Side-chain requirements of a nanobody modelled against chagasin

The site posed the problem of satisfying small nonpolar surfaces, exposed backbone and charges of both signs with a single binding face. It belonged to a proteinase inhibitor I42 chagasin domain-containing protein from Mesorhizobium, of which the sequence may represent one domain. All structures and outcomes here were predictions, with no measured affinities behind them.

Target sequence: MANERATMNFQPAIGEQIVVELPATPGAGVVWSVPPAPAGCTITQIESKPDDTGIGGTTLQRFTVSCGKPGQIQLRFELKRPWEDIVRAVQPVTIDVK

Starting nanobody: QVQLVESGGGLVQAGGTLKLSCAASGSLDNLMIMAWYRQAPGKQRELVASILLDVIGNYADSVKGRFTISKDNAENTLYLRMNSLKPEDTAVYYCKAYTVTSSGTVDYWGQGTQVTVSS

Here is the predicted structure of the unmutated complex.
Amino acid sequence: MANERATMNFQPAIGEQIVVELPATPGAGVVWSVPPAPAGCTITQIESKPDDTGIGGTTLQRFTVSCGKPGQIQLRFELKRPWEDIVRAVQPVTIDVK
Amino acid sequence: QVQLVESGGGLVQAGGTLKLSCAASGSLDNLMIMAWYRQAPGKQRELVASILLDVIGNYADSVKGRFTISKDNAENTLYLRMNSLKPEDTAVYYCKAYTVTSSGTVDYWGQGTQVTVSS
Repeated sequence: MANERATMNFQPAIGEQIVVELPATPGAGVVWSVPPAPAGCTITQIESKPDDTGIGGTTLQRFTVSCGKPGQIQLRFELKRPWEDIVRAVQPVTIDVK
Repeated sequence: QVQLVESGGGLVQAGGTLKLSCAASGSLDNLMIMAWYRQAPGKQRELVASILLDVIGNYADSVKGRFTISKDNAENTLYLRMNSLKPEDTAVYYCKAYTVTSSGTVDYWGQGTQVTVSS
């Protein structure tokens, strides 16, 4: 059963980028994925950075999201090995574009 | 707010085994990464092992094959099983939880538990 985290909430202006940072273990093949961007939004994975535990097997995956229309967008990032069916965690994200 | 409480430290002879526990309480829904650190006298605190959910992130080279990190998600408890202990493992061992929110990162540390390994 996947571990669902508390929802991250963002309230950007139209066209403003937010950054979603999510911890992963890419050395073990466990990475976050995101569904295709909703209409009017752009989601881009950018360069990862080390997490707070220092140099090691965990990193912070980073995604920028920007949307060109006002409204509420709900995203669900899934943590898994891409070749497996098991989803290990889910990060709900709510974006209220003003 | 998250509180972390370590236990299980003590004095043990070289070659011995100890199991450390870190009980987590509070607003735990945002905890993703947990880790053990240690600090020997006069040295900087160093990473020993880390875990993300049920996936092991890393072990310090000096403990690989001897120490095992694990987490009981139902009990919200992090463990460190330490086998084949050496005098150089003598340190205060700290539990850390690290989480990322929409506002940034938040760290929580326990008070530490002393491990002393005699020759």

Residues were numbered sequentially along each chain, not by an antibody scheme. In the starting model, the nanobody's CDR1 lay against target R5, P23 and W32, CDR2 reached from P23 to R88, and CDR3 met N9, F10, D51 and D52. Each mutant was made from, and compared with, the best design so far, called the working design. All changes were in the nanobody.

1. Changing S to Y at position 102, in CDR3, was predicted to impair binding. Serine had hydrogen-bonded to the backbone of target N9 and rested against F10. Tyrosine kept only the F10 contact, probably because its hydroxyl lay too far out for that bond. Nanobody M32 also left target W32.

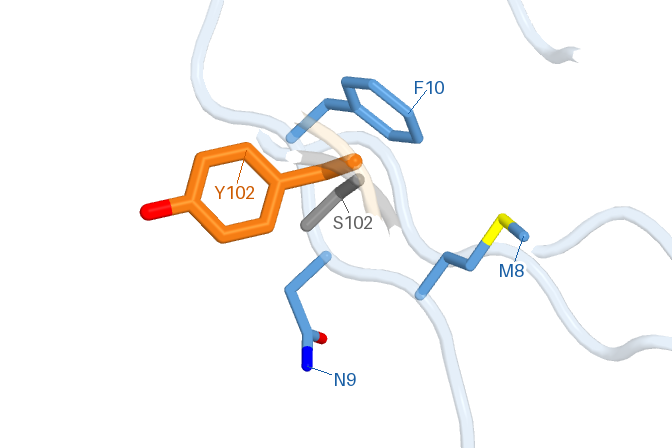
S to Y at position 102 beside target M8, N9 and F10, with the old side chain gray, the new one orange and target residues blue. Dashes in these pictures mark polar contacts in a single prediction; a bond that most other predictions lack is treated as absent in the text.

2. A to V at position 35, in CDR1, left the score essentially unchanged. Neither residue made lasting contact with the target. Nanobody M32 again left target W32, suggesting that this loss alone cost little.

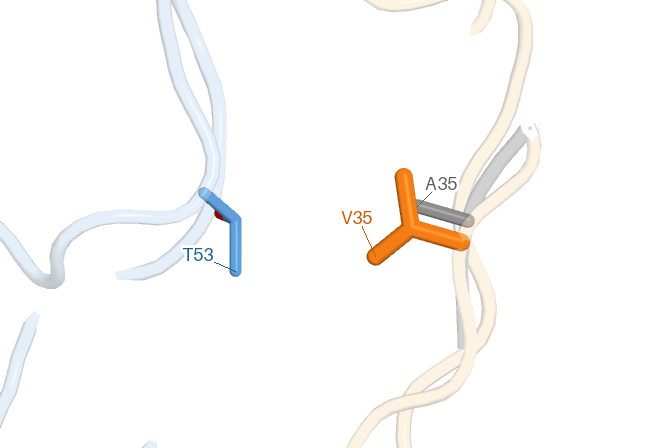
A to V at position 35, with target T53.

3. With D to S at position 29, in CDR1, predicted binding stayed about level. Aspartate had only grazed target R5 and A6, and serine grazed N3. The negative charge apparently contributed little, despite the nearby arginine.

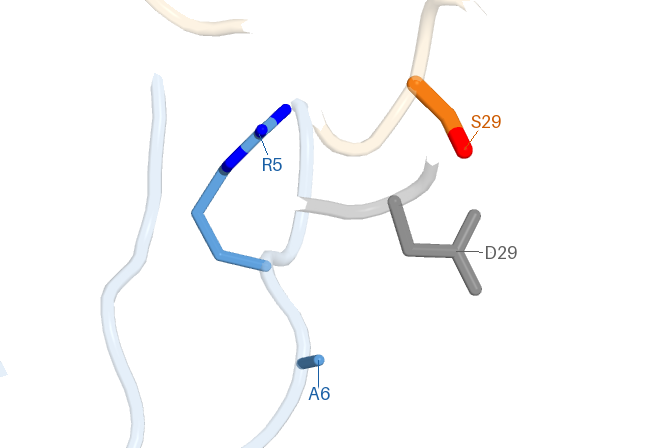
D to S at position 29, with target R5 and A6.

4. The mutant with Y to V at position 98, in CDR3, was superior by the score and became the working design. Tyrosine had lain against target D51. Valine made no steady contact, but nanobody T105 now met target L60. Removing a bulky ring from beside a carboxylate may have let the loop settle onto nonpolar surface.

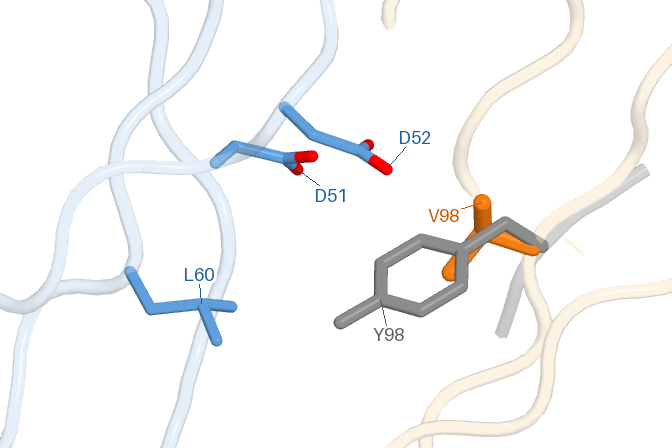
Y to V at position 98, with target D51, D52 and L60.

5. G to S at position 104, in CDR3, was inferior by the score. Glycine had brushed target E21, whereas serine had no steady partner. Nanobody L53 gained target W32, but neighbouring T105 lost target L60, so serine may have shifted the loop unfavorably in this background.

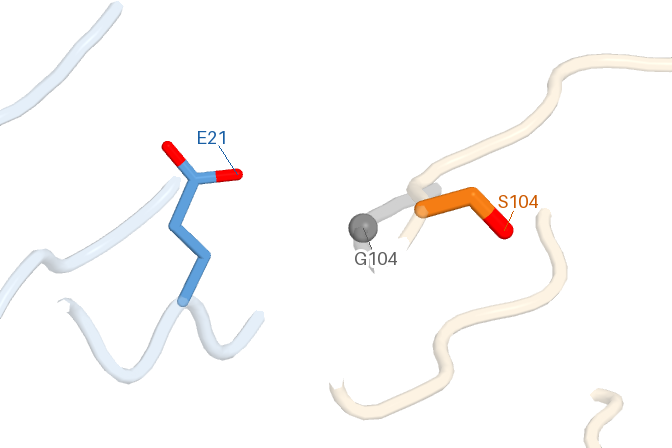
G to S at position 104, with target E21.

6. Together, N to G at position 30, L to W at position 31 and L to I at position 52 were predicted to impair binding severely. Previously N30 had skimmed target R5 and A6, the L31 backbone had bonded to R5, and L52 had covered target P23, A24 and T25. The mutant could not be placed reliably, and no single change could be blamed.

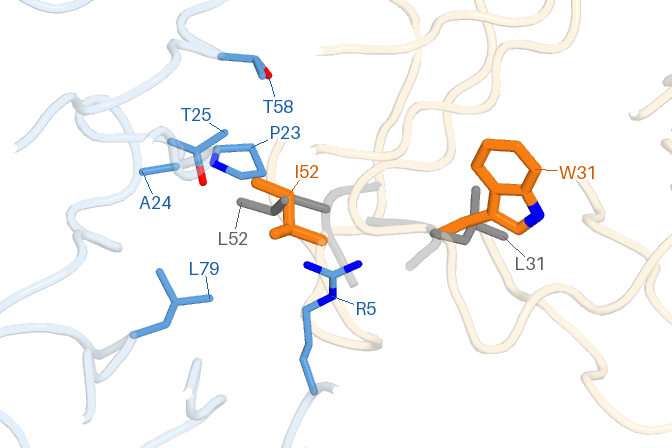
L to I at position 52 and L to W at position 31, with target R5, P23, A24 and T25.

7. Combining D to M at position 29, L to F at position 52 and N to R at position 58 gave a far inferior score. Methionine touched target A6, but the backbone bond from position 29 to target R5 disappeared. Phenylalanine kept leucine's partners and added target L79, while arginine stayed against target G56 without asparagine's hydrogen bond. Nanobody L53 and T105 also lost target R5 and L60, respectively. The extra nonpolar contact evidently did not compensate, though the changes could not be separated.

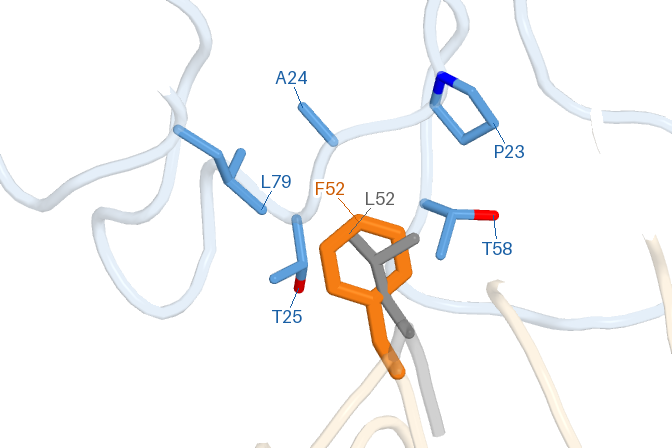
L to F at position 52, with target P23, A24, T25 and L79.

8. L to G at position 31, in CDR1, was predicted to impair binding. Its backbone bond to target R5 vanished, as did the contact of nanobody L53 with that arginine. Glycine retains the same backbone groups, so leucine had probably helped hold the loop in shape. A salt bridge from nanobody D54 and packing from V55, both with target R88, did not offset the loss.

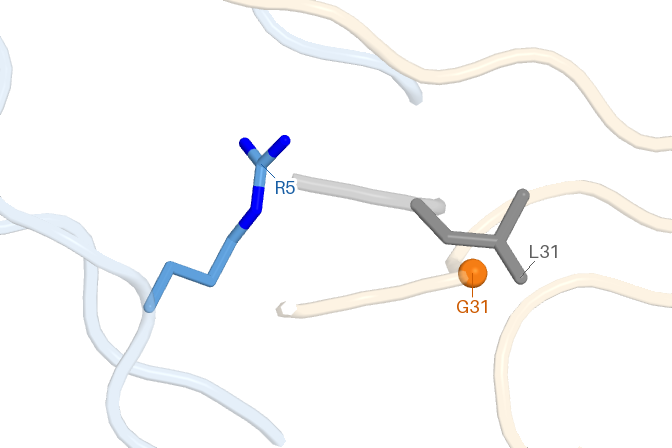
L to G at position 31, with target R5.

9. The score hardly moved with V to I at position 55, in CDR2. Valine had only skirted target T25, V30 and R88, while the longer isoleucine sat against V30 and R88. Nanobody K96 also reached target T53. These added contacts brought no evident advantage.

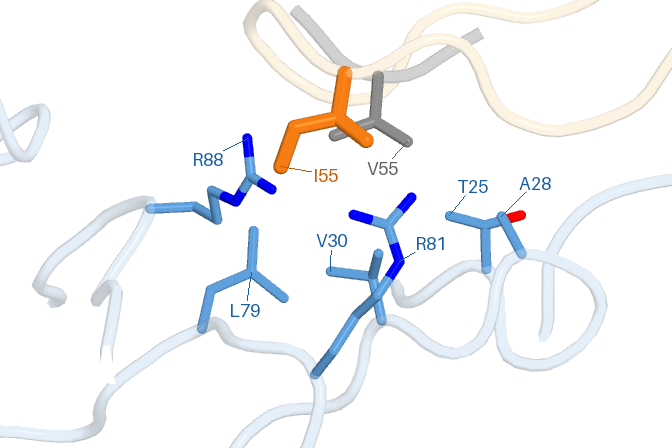
V to I at position 55, with target T25, V30 and R88.

10. A mutant carrying N to R at position 30, I to T at position 56 and S to L at position 102 was far inferior by the score. Arginine bonded to the backbone of target T7 and threonine to target T25, where their predecessors had scarcely touched the target. Leucine lay along target M8, N9 and F10 but lacked serine's hydrogen bond. Nanobody D29 and L47 gained target A6 and I55, while I33 lost target T58. The result echoed mutant 1 at position 102, without isolating that change.

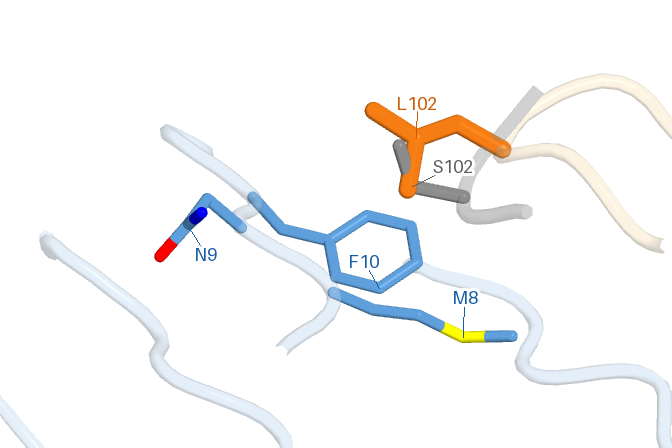
S to L at position 102, with target M8, N9 and F10.

11. G to D at position 57, in CDR2, made little difference to predicted binding. Glycine had grazed target T25, and aspartate found no partner. In the nanobody framework, Y37 bonded to target D51, while Q44 and the R45 backbone engaged target I55. Nanobody D29 lost its bond to target R5 and L52 left target T25, perhaps cancelling those gains.

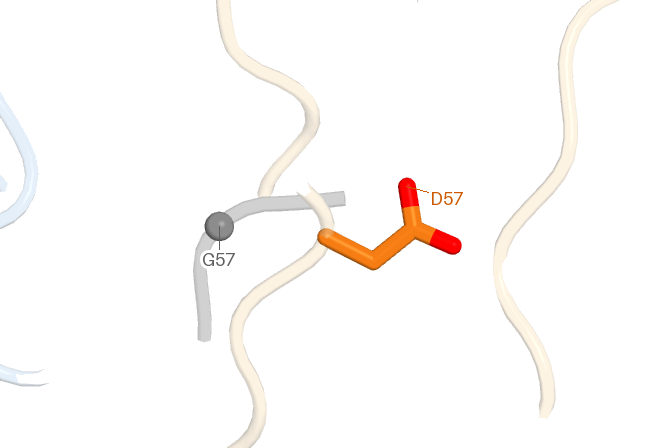
G to D at position 57, with the old nanobody laid onto the new pose and no target residue near enough to draw.

12. Predicted binding was greatly impaired by I to K at position 33, L to N at position 52 and G to L at position 57. No trustworthy pose emerged. I33 had rested on target P23 and T58, and L52 on P23, A24 and T25, while position 57 had been marginal. Putting charged and polar groups on this largely nonpolar patch was a plausible cause, although neither was tested alone.

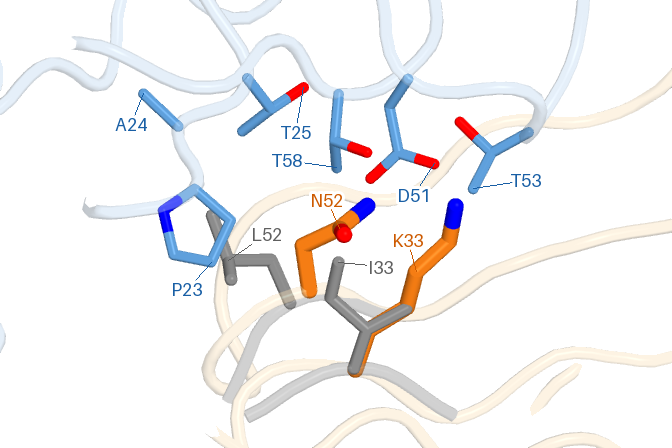
L to N at position 52 and I to K at position 33, laid onto the earlier pose, with target P23, A24, T25 and T58.

13. G to S at position 57 was roughly neutral by the score. Serine lost glycine's faint contact with target T25, and the pose shifted. Nanobody Q44 and the backbones of R45 and L47 engaged target I55, while L52 left target T25, an exchange resembling that in mutant 11.

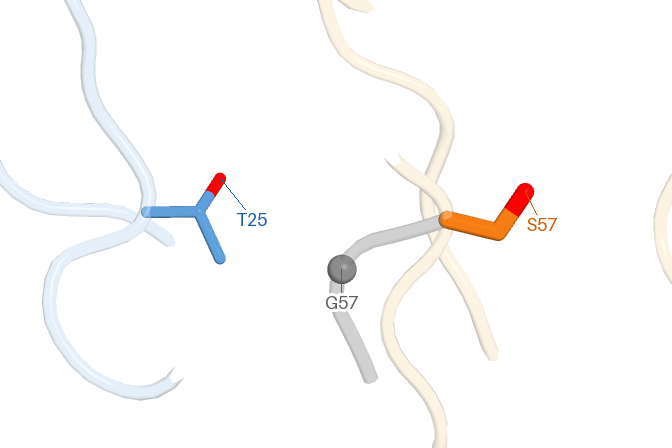
G to S at position 57, with target T25.

14. N to P at position 58, in CDR2, was predicted to improve binding and was carried forward. Asparagine had bonded to and rested on target G56, whereas proline lay against target T25 and G27. Nanobody Q44, R45 and L47 engaged target I55, and D29 lost its bond to target R5. Similar framework contacts had brought no net gain in mutants 11 and 13, so the advantage may have come from proline's compact, rigid ring.

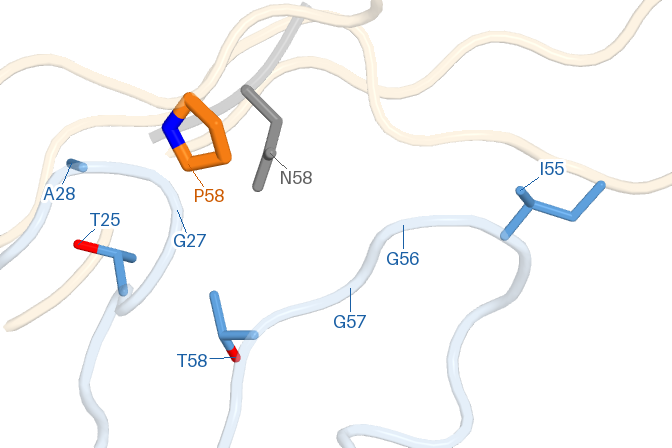
N to P at position 58, with target T25, G27 and G56.

15. The combination of S to V at position 50, I to S at position 56 and S to Y at position 102 proved inferior by the score. Position 50 exchanged a faint contact with target T25 for packing on target I55, and position 56 still only brushed target A28. Tyrosine again kept target F10 without the bond to N9. Nanobody P58 gained target G57, but Q44, R45 and L47 all released target I55. Either loss could have contributed.

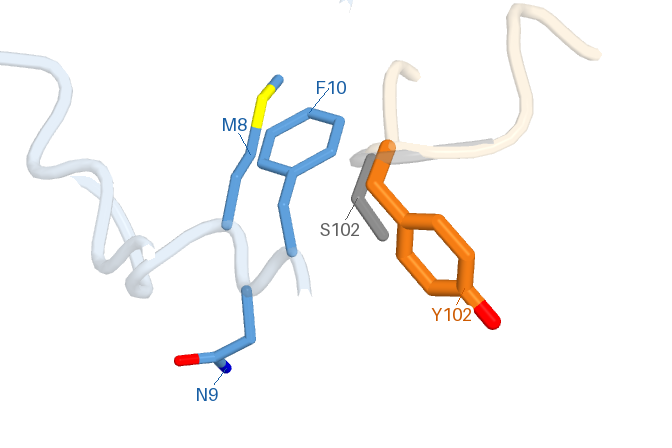
S to Y at position 102, with target M8, N9 and F10.

16. V to I at position 55, T to I at position 99 and G to S at position 104 together were far superior by the score and entered the working design. Position 55 remained on target V30 and R88, position 99 still had no steady contact, and position 104 grazed target M8 instead of E21. More distantly, nanobody N30 packed against target R5 and bonded to R5 and Q91. Nanobody L53 lost target R5, and S102 lost target F10 and its earlier bond to N9, although a backbone-to-backbone bond with N9 was present. The local contacts did not explain the gain. In earlier backgrounds the change at 55 had been neutral and that at 104 unfavorable, while the change at 99 was never isolated.

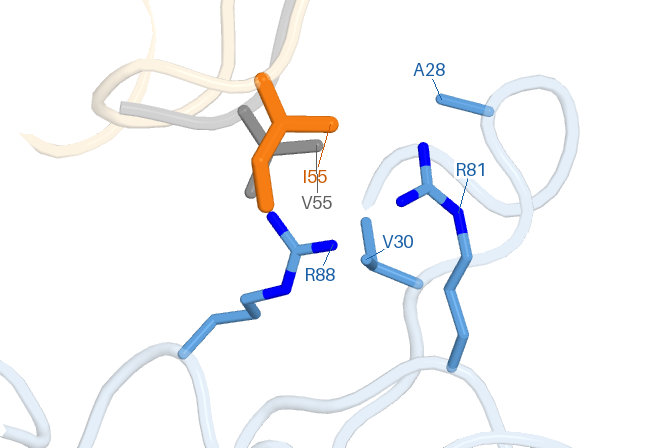
V to I at position 55, with target A28, V30, R81 and R88.

Mutant 16 was the best design overall, far superior to the start by the score and with a confidently predicted interface. It carried the changes from mutants 4, 14 and 16.

Final nanobody: QVQLVESGGGLVQAGGTLKLSCAASGSLDNLMIMAWYRQAPGKQRELVASILLDIIGPYADSVKGRFTISKDNAENTLYLRMNSLKPEDTAVYYCKAVIVTSSSTVDYWGQGTQVTVSS

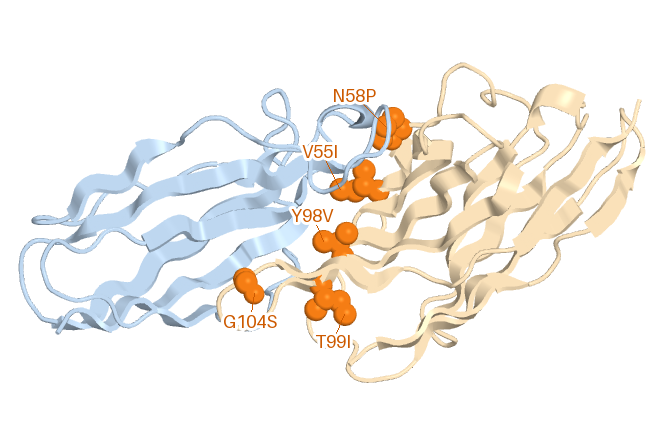
The final complex, with the target pale blue, the nanobody pale orange and side chains that differ from the start as orange spheres.

The predictions favored nonpolar side chains of modest size around target P23 to G27, supplied by nanobody M32, I33, L52, V98, V100 and P58. Valine at 98 and proline at 58 had the most direct support. Around this centre, nanobody I55 covered target V30 and R88, and T105 met target L60. Polar contacts completed the model: nanobody N30 and the L31 backbone held target R5, S102 paired with target N9, and K96 formed salt bridges with target D51 and D52. Framework Y37, Q44, R45 and L47 lined the target loop from D52 to T58.

The predictions disfavored tyrosine at nanobody positions 98 and 102 and glycine at 31. Every mutant that replaced L52 or I33 also fared much worse, although always with other changes present. Positions 29, 35 and 57 tolerated the single substitutions tried. The modelled site thus favored compact nonpolar packing bordered by backbone hydrogen bonds, while added contacts alone were a poor guide to improvement.